Substitutions in a nanobody modelled against a phage tail terminator protein

The starting design was a 113-residue nanobody (VHH), and the models could not place it on its target with any confidence. That target was a tail terminator protein from an unclassified Caudoviricetes phage, possibly just one domain of it. All structures and outcomes here were computed, with no affinity ever measured.

Target sequence: MNPIEARNAMLDRFVEAWKPTGFQYRVENMKALDGQPAIPTGDSPWAKVTIRHEDGATTSLTGAHGVRRYEAVGYIIVQLFAPSGDANTKLYELADMLVSAFTKLTPHDCITYSRQRFQEKPGATGMAQVNFFTDFSYESER

Starting nanobody: QVQLVESGGGLVQPGRSLRLSCAASGYSVSEYLSAWYRQAPGKQRELVASIFLSGVPKYADSVKGRFTISRDNGKNTVYLQMNSLKPEDTAVYYCNVDGTGYWGQGTQVTVSS

A model of the two together, with the target as the first chain:
Amino acid sequence: MNPIEARNAMLDRFVEAWKPTGFQYRVENMKALDGQPAIPTGDSPWAKVTIRHEDGATTSLTGAHGVRRYEAVGYIIVQLFAPSGDANTKLYELADMLVSAFTKLTPHDCITYSRQRFQEKPGATGMAQVNFFTDFSYESER
Amino acid sequence: QVQLVESGGGLVQPGRSLRLSCAASGYSVSEYLSAWYRQAPGKQRELVASIFLSGVPKYADSVKGRFTISRDNGKNTVYLQMNSLKPEDTAVYYCNVDGTGYWGQGTQVTVSS
């Protein structure tokens, strides 16, 4: 699995979970659409998704003529934003939904997710923030 | 500037087919989930079909087996092939770039005898 395929699979899992909410989201380092603010306006919840790869380690040799397999590792951050004033009720609902989405087993998924967790963050005036995290790993060849 | 232009709607008899097009500009359709929604008079807008970044399609139960979503990255266009149309498919059909709040203007589909 290459990084583009992995990114698309990770984003598809997030999007499948997020789409029923009807709320907006942004992906870090994706070109903003013209006429769209980088930060959504209004009083609706929204999310920013960031994928970070870290250094991997060789997990095994595939045994085929110098081809090596290694574990690509990293984490996904989903920054969740919602109007303040409900003691984070909406944000906890969204974070828990993402915990469920990334713990769900899929028979054909080539990516392993682990350590789903979330942490409250200082928000902007009128907006509260909770960050959701999951670690990921997948096999890559060199 | 981002634009989504729906076309291909019209008046057709039950059992006929239409192909809707959503021509996108200002972004690449391969980088976002694209979706078709529809809204009948007096009803809420409902999801009809989605095409994910990986190219995987998903459909509402009411249209499975009759409608097919696809995209052509070279033409930057998303399509909805609608076969075996029924009167209950009558609606304004909208294309949408998921997660951005951006919508096209819509195209009317009317299915009646």

Numbering runs sequentially along each chain and follows no antibody scheme. Each design was made from the best one so far, the working design, and compared with it.

The first design was S54G/G99L, in CDR2 and CDR3. Without a reliable pose, neither Ser54 nor Gly99 had a known partner. Grafting the pair onto the starting nanobody loosened its predicted grip on the target. The new pose was also uncertain, so contacts offered no explanation, and the substitutions were dropped.

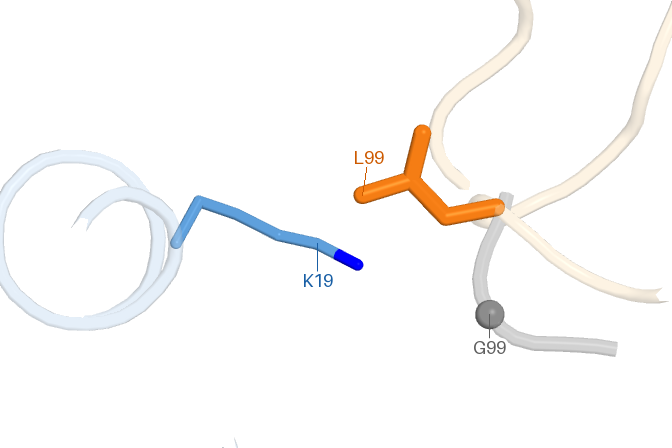
G99L near target Lys19, with the old binder laid onto the new pose; the old side chain is gray, the new one orange and target residues blue. These views use one predicted model apiece and draw its polar contacts as dashes; the discussion ignores those that don't recur across predictions.

Y27F/E31D changed CDR1, where Tyr27 and Glu31 likewise had no assignable contacts. This variant's predicted engagement with the target intensified, and it became the working design. A credible pose appeared, with Phe27 against Leu33 in a target loop and Asp31 just grazing target Arg7 and Met30. Removing a hydroxyl may have suited the greasy leucine, but the two substitutions could not be credited separately.

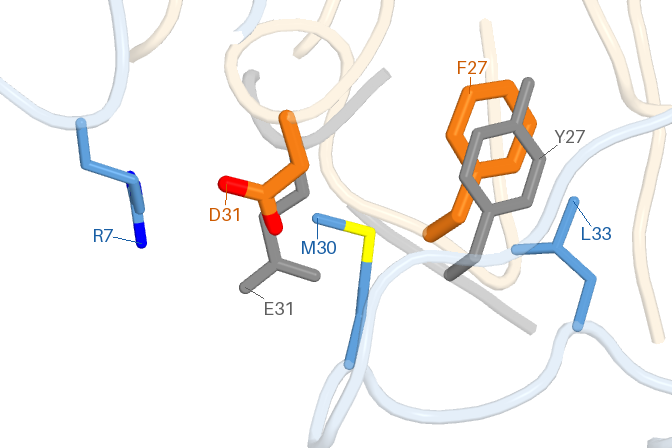
Y27F/E31D with target Arg7, Met30 and Leu33.

N96Q/T100Q lengthened two CDR3 side chains. Asn96 had no consistent partner, while Thr100 lay against target Leu33 and hydrogen-bonded through its backbone to target Gln36. The computed call was worse. The pose became uncertain again, leaving it unclear which glutamine was responsible, and neither was kept.

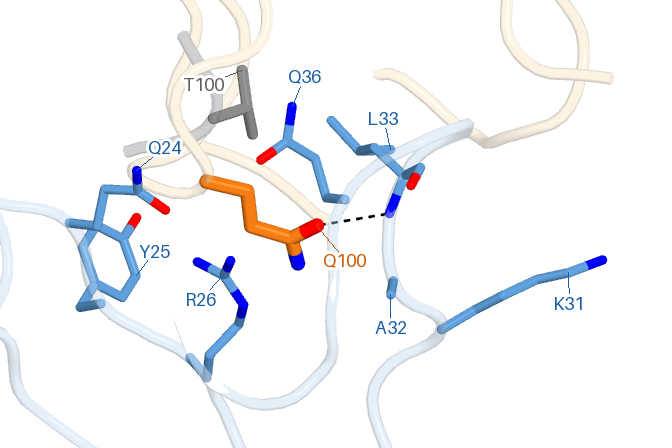
T100Q with target residues including Arg26, Leu33 and Gln36.

L33V shortened the nanobody's own Leu33, a CDR1 residue resting on Val15 and Lys19 of a target helix. In the models, it seemed strongly favorable to binding, and it was carried forward. Val33 touched only target Val15, but CDR3 gained hydrogen bonds to a target strand: Asp98 to Tyr25, and the Gly99 backbone to Tyr25 and Arg26. Nanobody Tyr102 lost its contacts with target Leu33 and Asp34. The smaller side chain probably let the nanobody settle so that CDR3 could reach the strand.

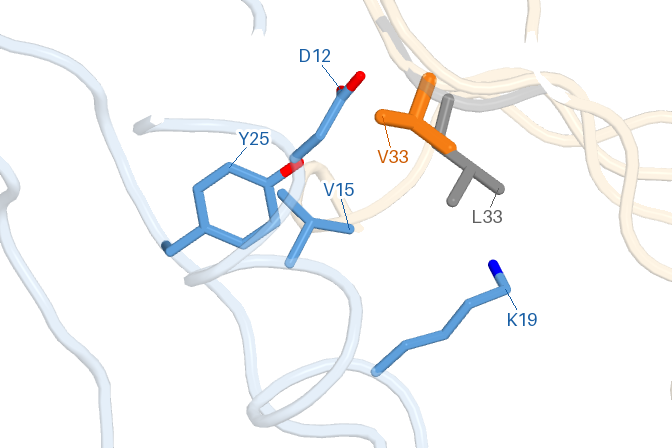
L33V with target Asp12, Val15, Lys19 and Tyr25.

G99F put a ring on the CDR3 glycine whose backbone now bonded to target Tyr25 and Arg26. Under this substitution, predicted affinity went down sharply, and it was discarded. Phe99 lay against target Tyr25 and Met30, with its backbone bonded to Gln36, but the strand hydrogen bonds were gone. Nanobody Val2 and Tyr32 also lost contacts with the target loop, though Tyr102 regained its bond to target Asp34. Glycine probably allowed a close backbone approach that a bulky residue could not.

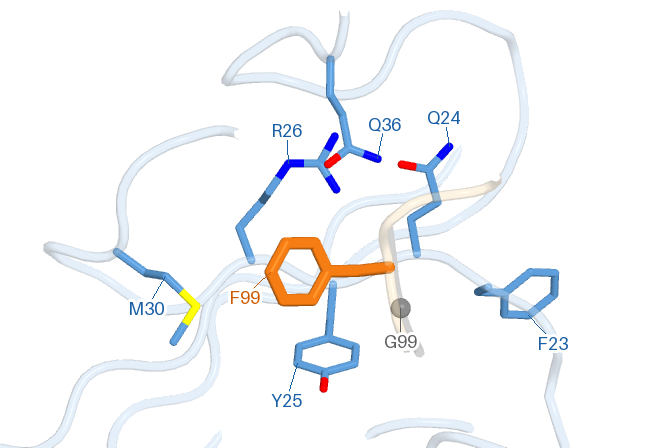
G99F with target residues including Tyr25, Arg26, Met30 and Gln36.

F52R replaced a CDR2 ring that lay across Asp12, Val15 and Glu16 on the target helix. Basically, it pushed modelled binding far downward, so Phe52 stayed. No dependable pose remained. Arginine might look attractive beside two acidic residues, but the flat ring covering the valine and neighboring side-chain carbons apparently mattered more than charge.

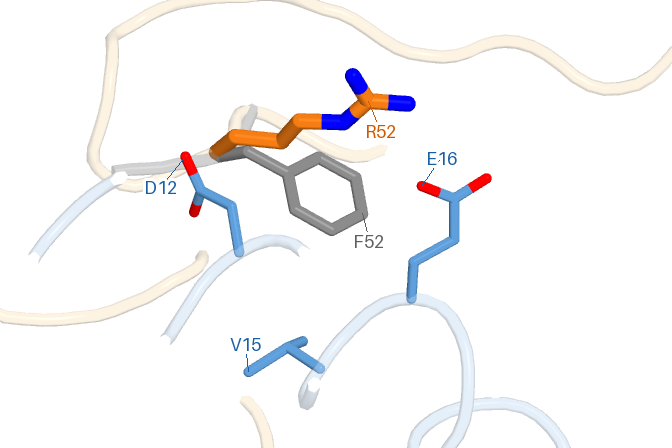
F52R with target Asp12, Val15 and Glu16.

F27Y/L53T restored the CDR1 tyrosine and shortened a CDR2 leucine. Phe27 had touched target Leu33, while Leu53 sat on target Asn8 and Leu11 and made a backbone hydrogen bond to Asp12. Adding the pair loosened the predicted grip considerably, and it was dropped. Tyr27 still reached target Leu33. Thr53 kept the backbone bond and added a side-chain bond to target Asp12, but left Asn8 and Leu11. That lost packing was a plausible cause, although the tyrosine could have contributed.

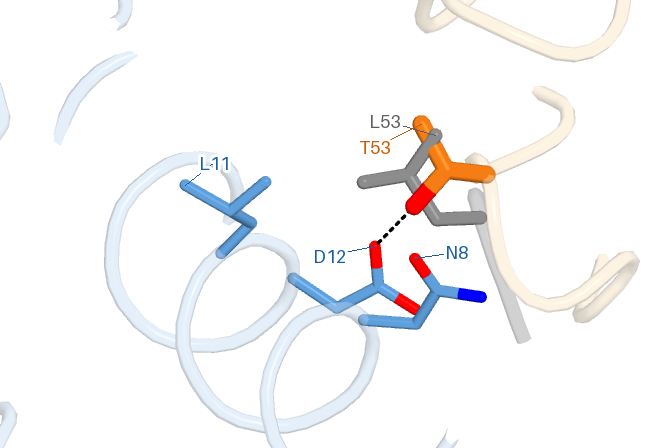
L53T with target Asn8, Leu11 and Asp12.

Y32L/T100S changed CDR1 and CDR3 together. Tyr32 had rested on target Met30 and Leu33 and hydrogen-bonded to the Lys31 backbone, while Thr100 touched target Leu33 and bonded through its backbone to Gln36. The variant's computed engagement faded badly, and the working design stood. Leu32 kept the packing but could not make the hydrogen bond, Ser100 no longer reached target Leu33, and nanobody Asp98 lost its bond to target Tyr25. Either substitution could have done the damage.

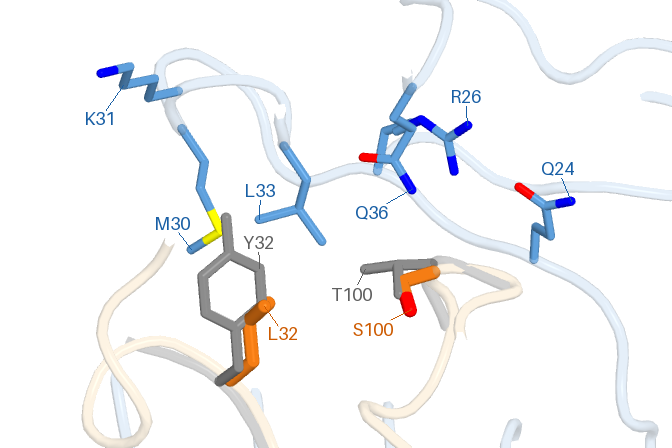
Y32L/T100S with target residues including Met30, Lys31, Leu33 and Gln36.

T100S was then tried alone, removing just a methyl group from the threonine beside target Leu33 and Gln36. The predicted call was worse, and threonine stayed. Ser100 kept the backbone bond to target Gln36 but lost Leu33, suggesting that the methyl supplied useful nonpolar contact. The drop was smaller than for the pair, which implied that Y32L had carried a cost too.

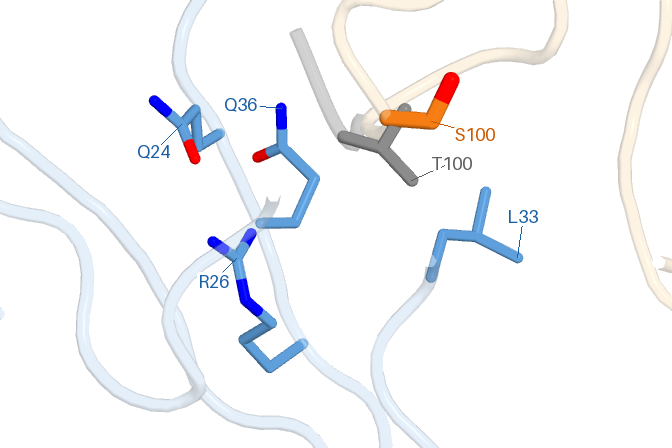
T100S with target Gln24, Arg26, Leu33 and Gln36.

V97R put a long, charged side chain at a CDR3 position where valine had no lasting contact. It appeared favorable to predicted binding and joined the working design. Arg97 lay along target Leu33 and hydrogen-bonded to Gln36 and the Lys31 backbone. In the nanobody framework, Leu4 reached target Leu33, and Val2 traded packing on target Asp34 for a backbone bond to it and packing on Lys31. Nanobody Tyr32 lost target Leu33, and Tyr37 lost a bond to target Lys19. Arginine probably suited this loop because its carbon chain could cover the leucine while its tip donated hydrogen bonds.

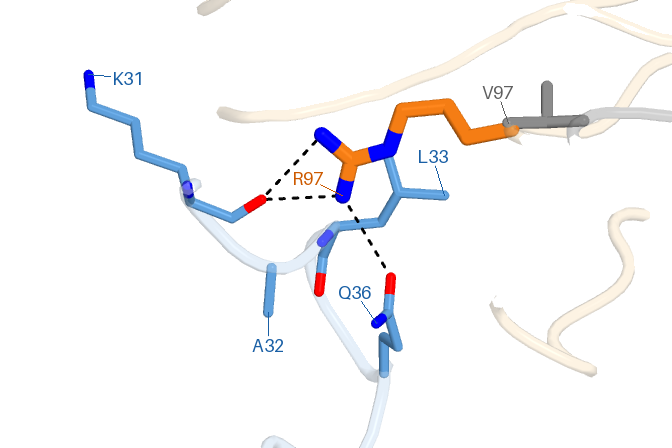
V97R with target Lys31, Ala32, Leu33 and Gln36.

Y32K replaced the CDR1 tyrosine that still touched target Met30 and bonded to the Lys31 backbone. With lysine there, expected affinity fell steeply, and the substitution was rejected. Lys32 made the same contacts, but elsewhere the nanobody lost Asp31's salt bridge to target Arg7, Ser50's bond to target Lys19 and Arg97's bond to target Lys31. Together with the leucine variant, this suggested that the rigid aromatic ring helped organize its surroundings.

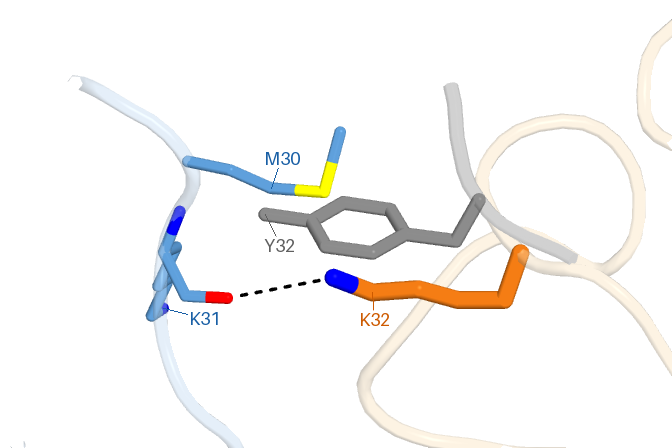
Y32K with target Met30 and Lys31.

G99F was tried again, now alongside Arg97, with the glycine backbone still bonded to target Tyr25 and Arg26. It pushed computed binding downward and was not kept. This time Phe99 lay on target Val15 and Lys19, and nanobody Leu4, Ser50 and Arg97 each gave up a contact. The ring had found different partners in the two backgrounds, but both times the strand hydrogen bonds vanished, making them the likelier explanation.

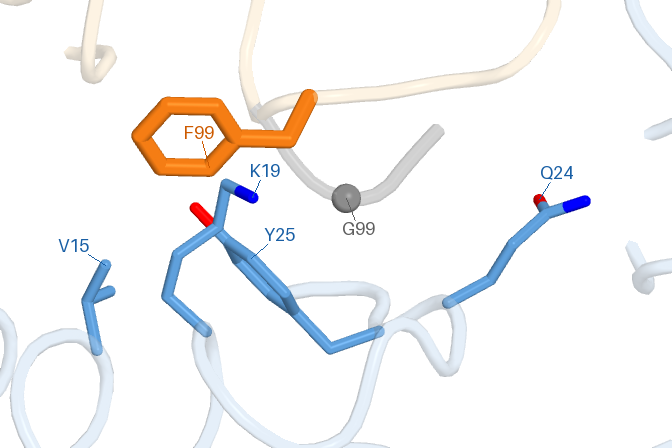
G99F with target Val15, Lys19, Gln24 and Tyr25.

R97Q substituted a shorter, neutral side chain for the arginine touching target Lys31, Leu33 and Gln36. Grafting it onto the working design greatly loosened the modelled grip, so arginine stayed. Gln97 held no consistent contact, and nanobody Val2 and Leu4 lost the contacts that had arrived with arginine. New ones from nanobody Val2, Tyr37 and Gly99 did not compensate. Glutamine can donate hydrogen bonds, but presumably lacked the reach or charge needed here.

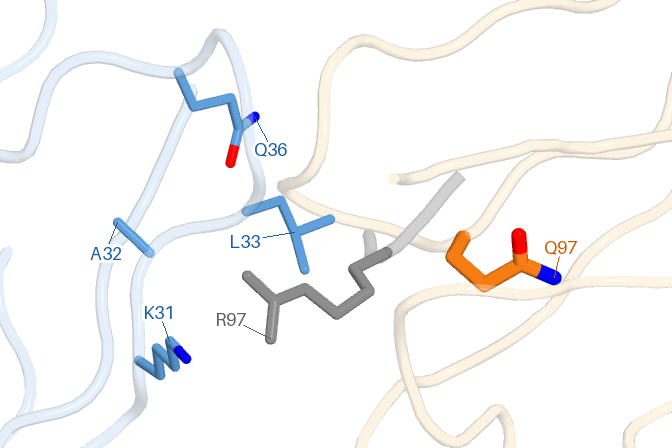
R97Q with target Lys31, Ala32, Leu33 and Gln36.

L53N placed a polar side chain of similar size where the CDR2 leucine touched target Asn8, Leu11 and Asp12. The variant's predicted engagement faded markedly, and it was set aside. Asn53 kept target Asn8 and Asp12 and added a side-chain hydrogen bond to the latter, but lost Leu11. As with threonine, an extra polar bond seemed a poor exchange for leucine-to-leucine packing.

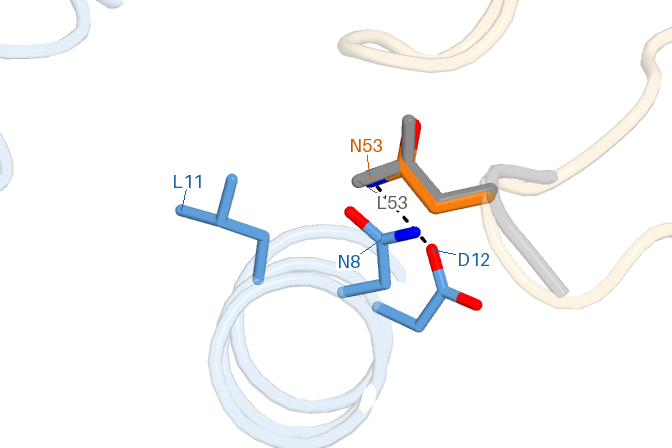
L53N with target Asn8, Leu11 and Asp12.

G101D added an acid at a CDR3 glycine that only brushed target Gln24. The computed call was no real difference, and the working design was retained. Asp101 settled against target Gln24, while nanobody Leu4 lost target Leu33, Ser50 its bond to target Lys19, and Arg97 its bond to target Gln36. Either the changes offset one another or those contacts counted for little.

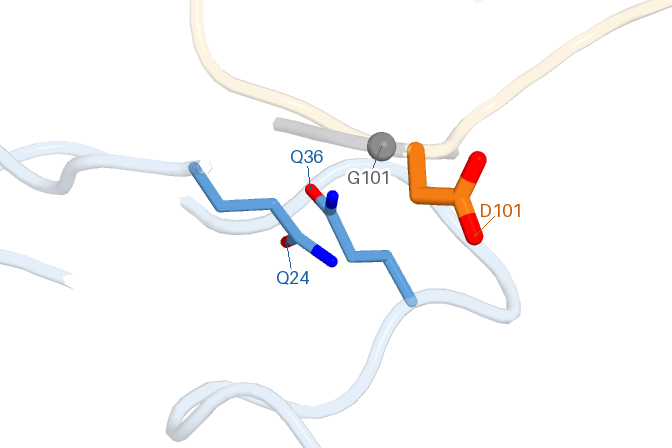
G101D with target Gln24 and Gln36.

V56K introduced a positive charge at a CDR2 position with no regular partner. It seemed inconsequential for predicted binding and was not adopted. Lys56 came only lightly against target Glu16, forming no salt bridge, and nanobody Val2 slipped off target Lys31. The position was probably too peripheral for the charge to matter.

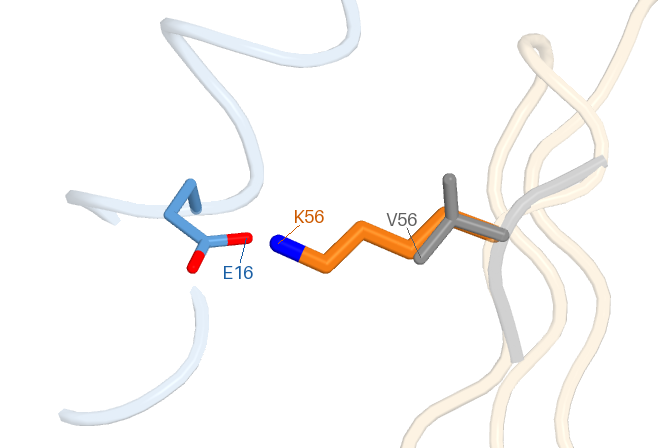
V56K with target Glu16.

S28T/G101D combined a change at CDR1 Ser28, which had no stable contact, with one at the glycine skimming target Gln24. Under the pair, modelled affinity held about steady, and neither was kept. Thr28 also found no partner, and Asp101 only grazed target Gln24 and Gln36. Nanobody Gly26 and Tyr37 gained hydrogen bonds to target Lys31 and Lys19, respectively, while nanobody Val2, Leu4 and Ser50 lost contacts. Both positions appeared to sit at a tolerant edge of the interface.

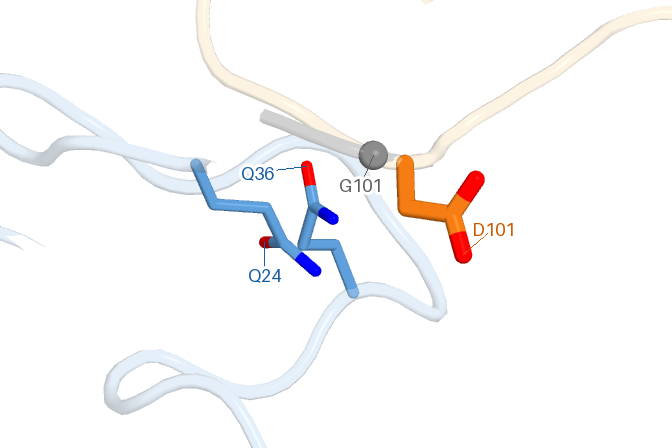
G101D with target Gln24 and Gln36.

R97F exchanged the arginine at target Lys31, Leu33 and Gln36 for a large hydrophobic ring. It drove predicted binding far downward and was rejected. Phe97 found no steady partner, and nanobody Val2 and Leu4 again lost their holds on the loop, despite gains by nanobody Tyr37 and Thr100. Since valine, glutamine and phenylalanine all failed to engage, the site probably called for length combined with a hydrogen-bonding tip.

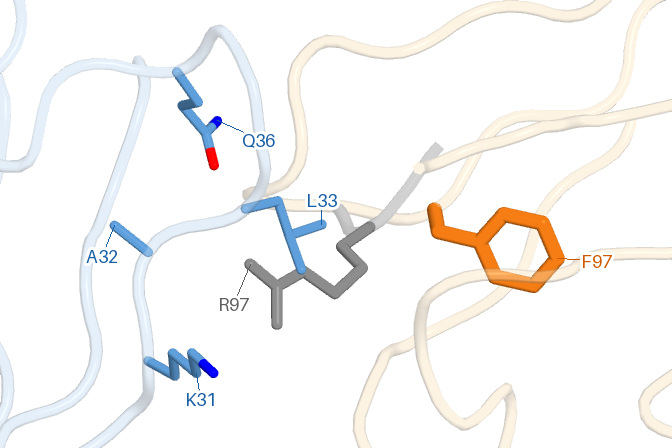
R97F with target Lys31, Ala32, Leu33 and Gln36.

The best design overall was Y27F/E31D/L33V/V97R, which had a confidently modelled interface and was predicted to bind far better than the start.

Final nanobody: QVQLVESGGGLVQPGRSLRLSCAASGFSVSDYVSAWYRQAPGKQRELVASIFLSGVPKYADSVKGRFTISRDNGKNTVYLQMNSLKPEDTAVYYCNRDGTGYWGQGTQVTVSS

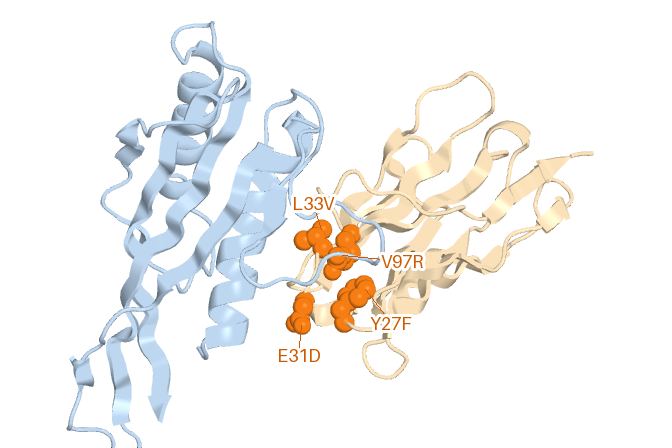
The whole final complex, with the target pale blue, the nanobody pale orange and side chains that differ from the start as orange spheres.

The predictions favored a binder spanning three parts of this target. On the helix, they favored an aromatic nanobody Phe52 over target Val15, a hydrophobic Leu53 against target Leu11, and a compact Val33. Nanobody Asp31, Lys58 and Asp98 formed salt bridges with target Arg7, Glu16 and Lys19, respectively, though none was tested alone. At the strand, the models preferred nanobody Gly99, its backbone free to bond with target Tyr25 and Arg26. Around the loop, they favored Arg97 and Tyr32 bonding to the target Lys31 backbone, with Arg97, Phe27, Tyr102 and framework Val2 and Leu4 gathered on target Leu33. Threonine was preferred to serine at nanobody position 100.

The changes to avoid, by these predictions, were bulk at nanobody position 99, polar or charged replacements at 52 and 53, loss of the ring at 32, and valine, glutamine or phenylalanine in place of Arg97. The substitutions tried at nanobody positions 28, 56 and 101 were tolerated but brought no predicted gain.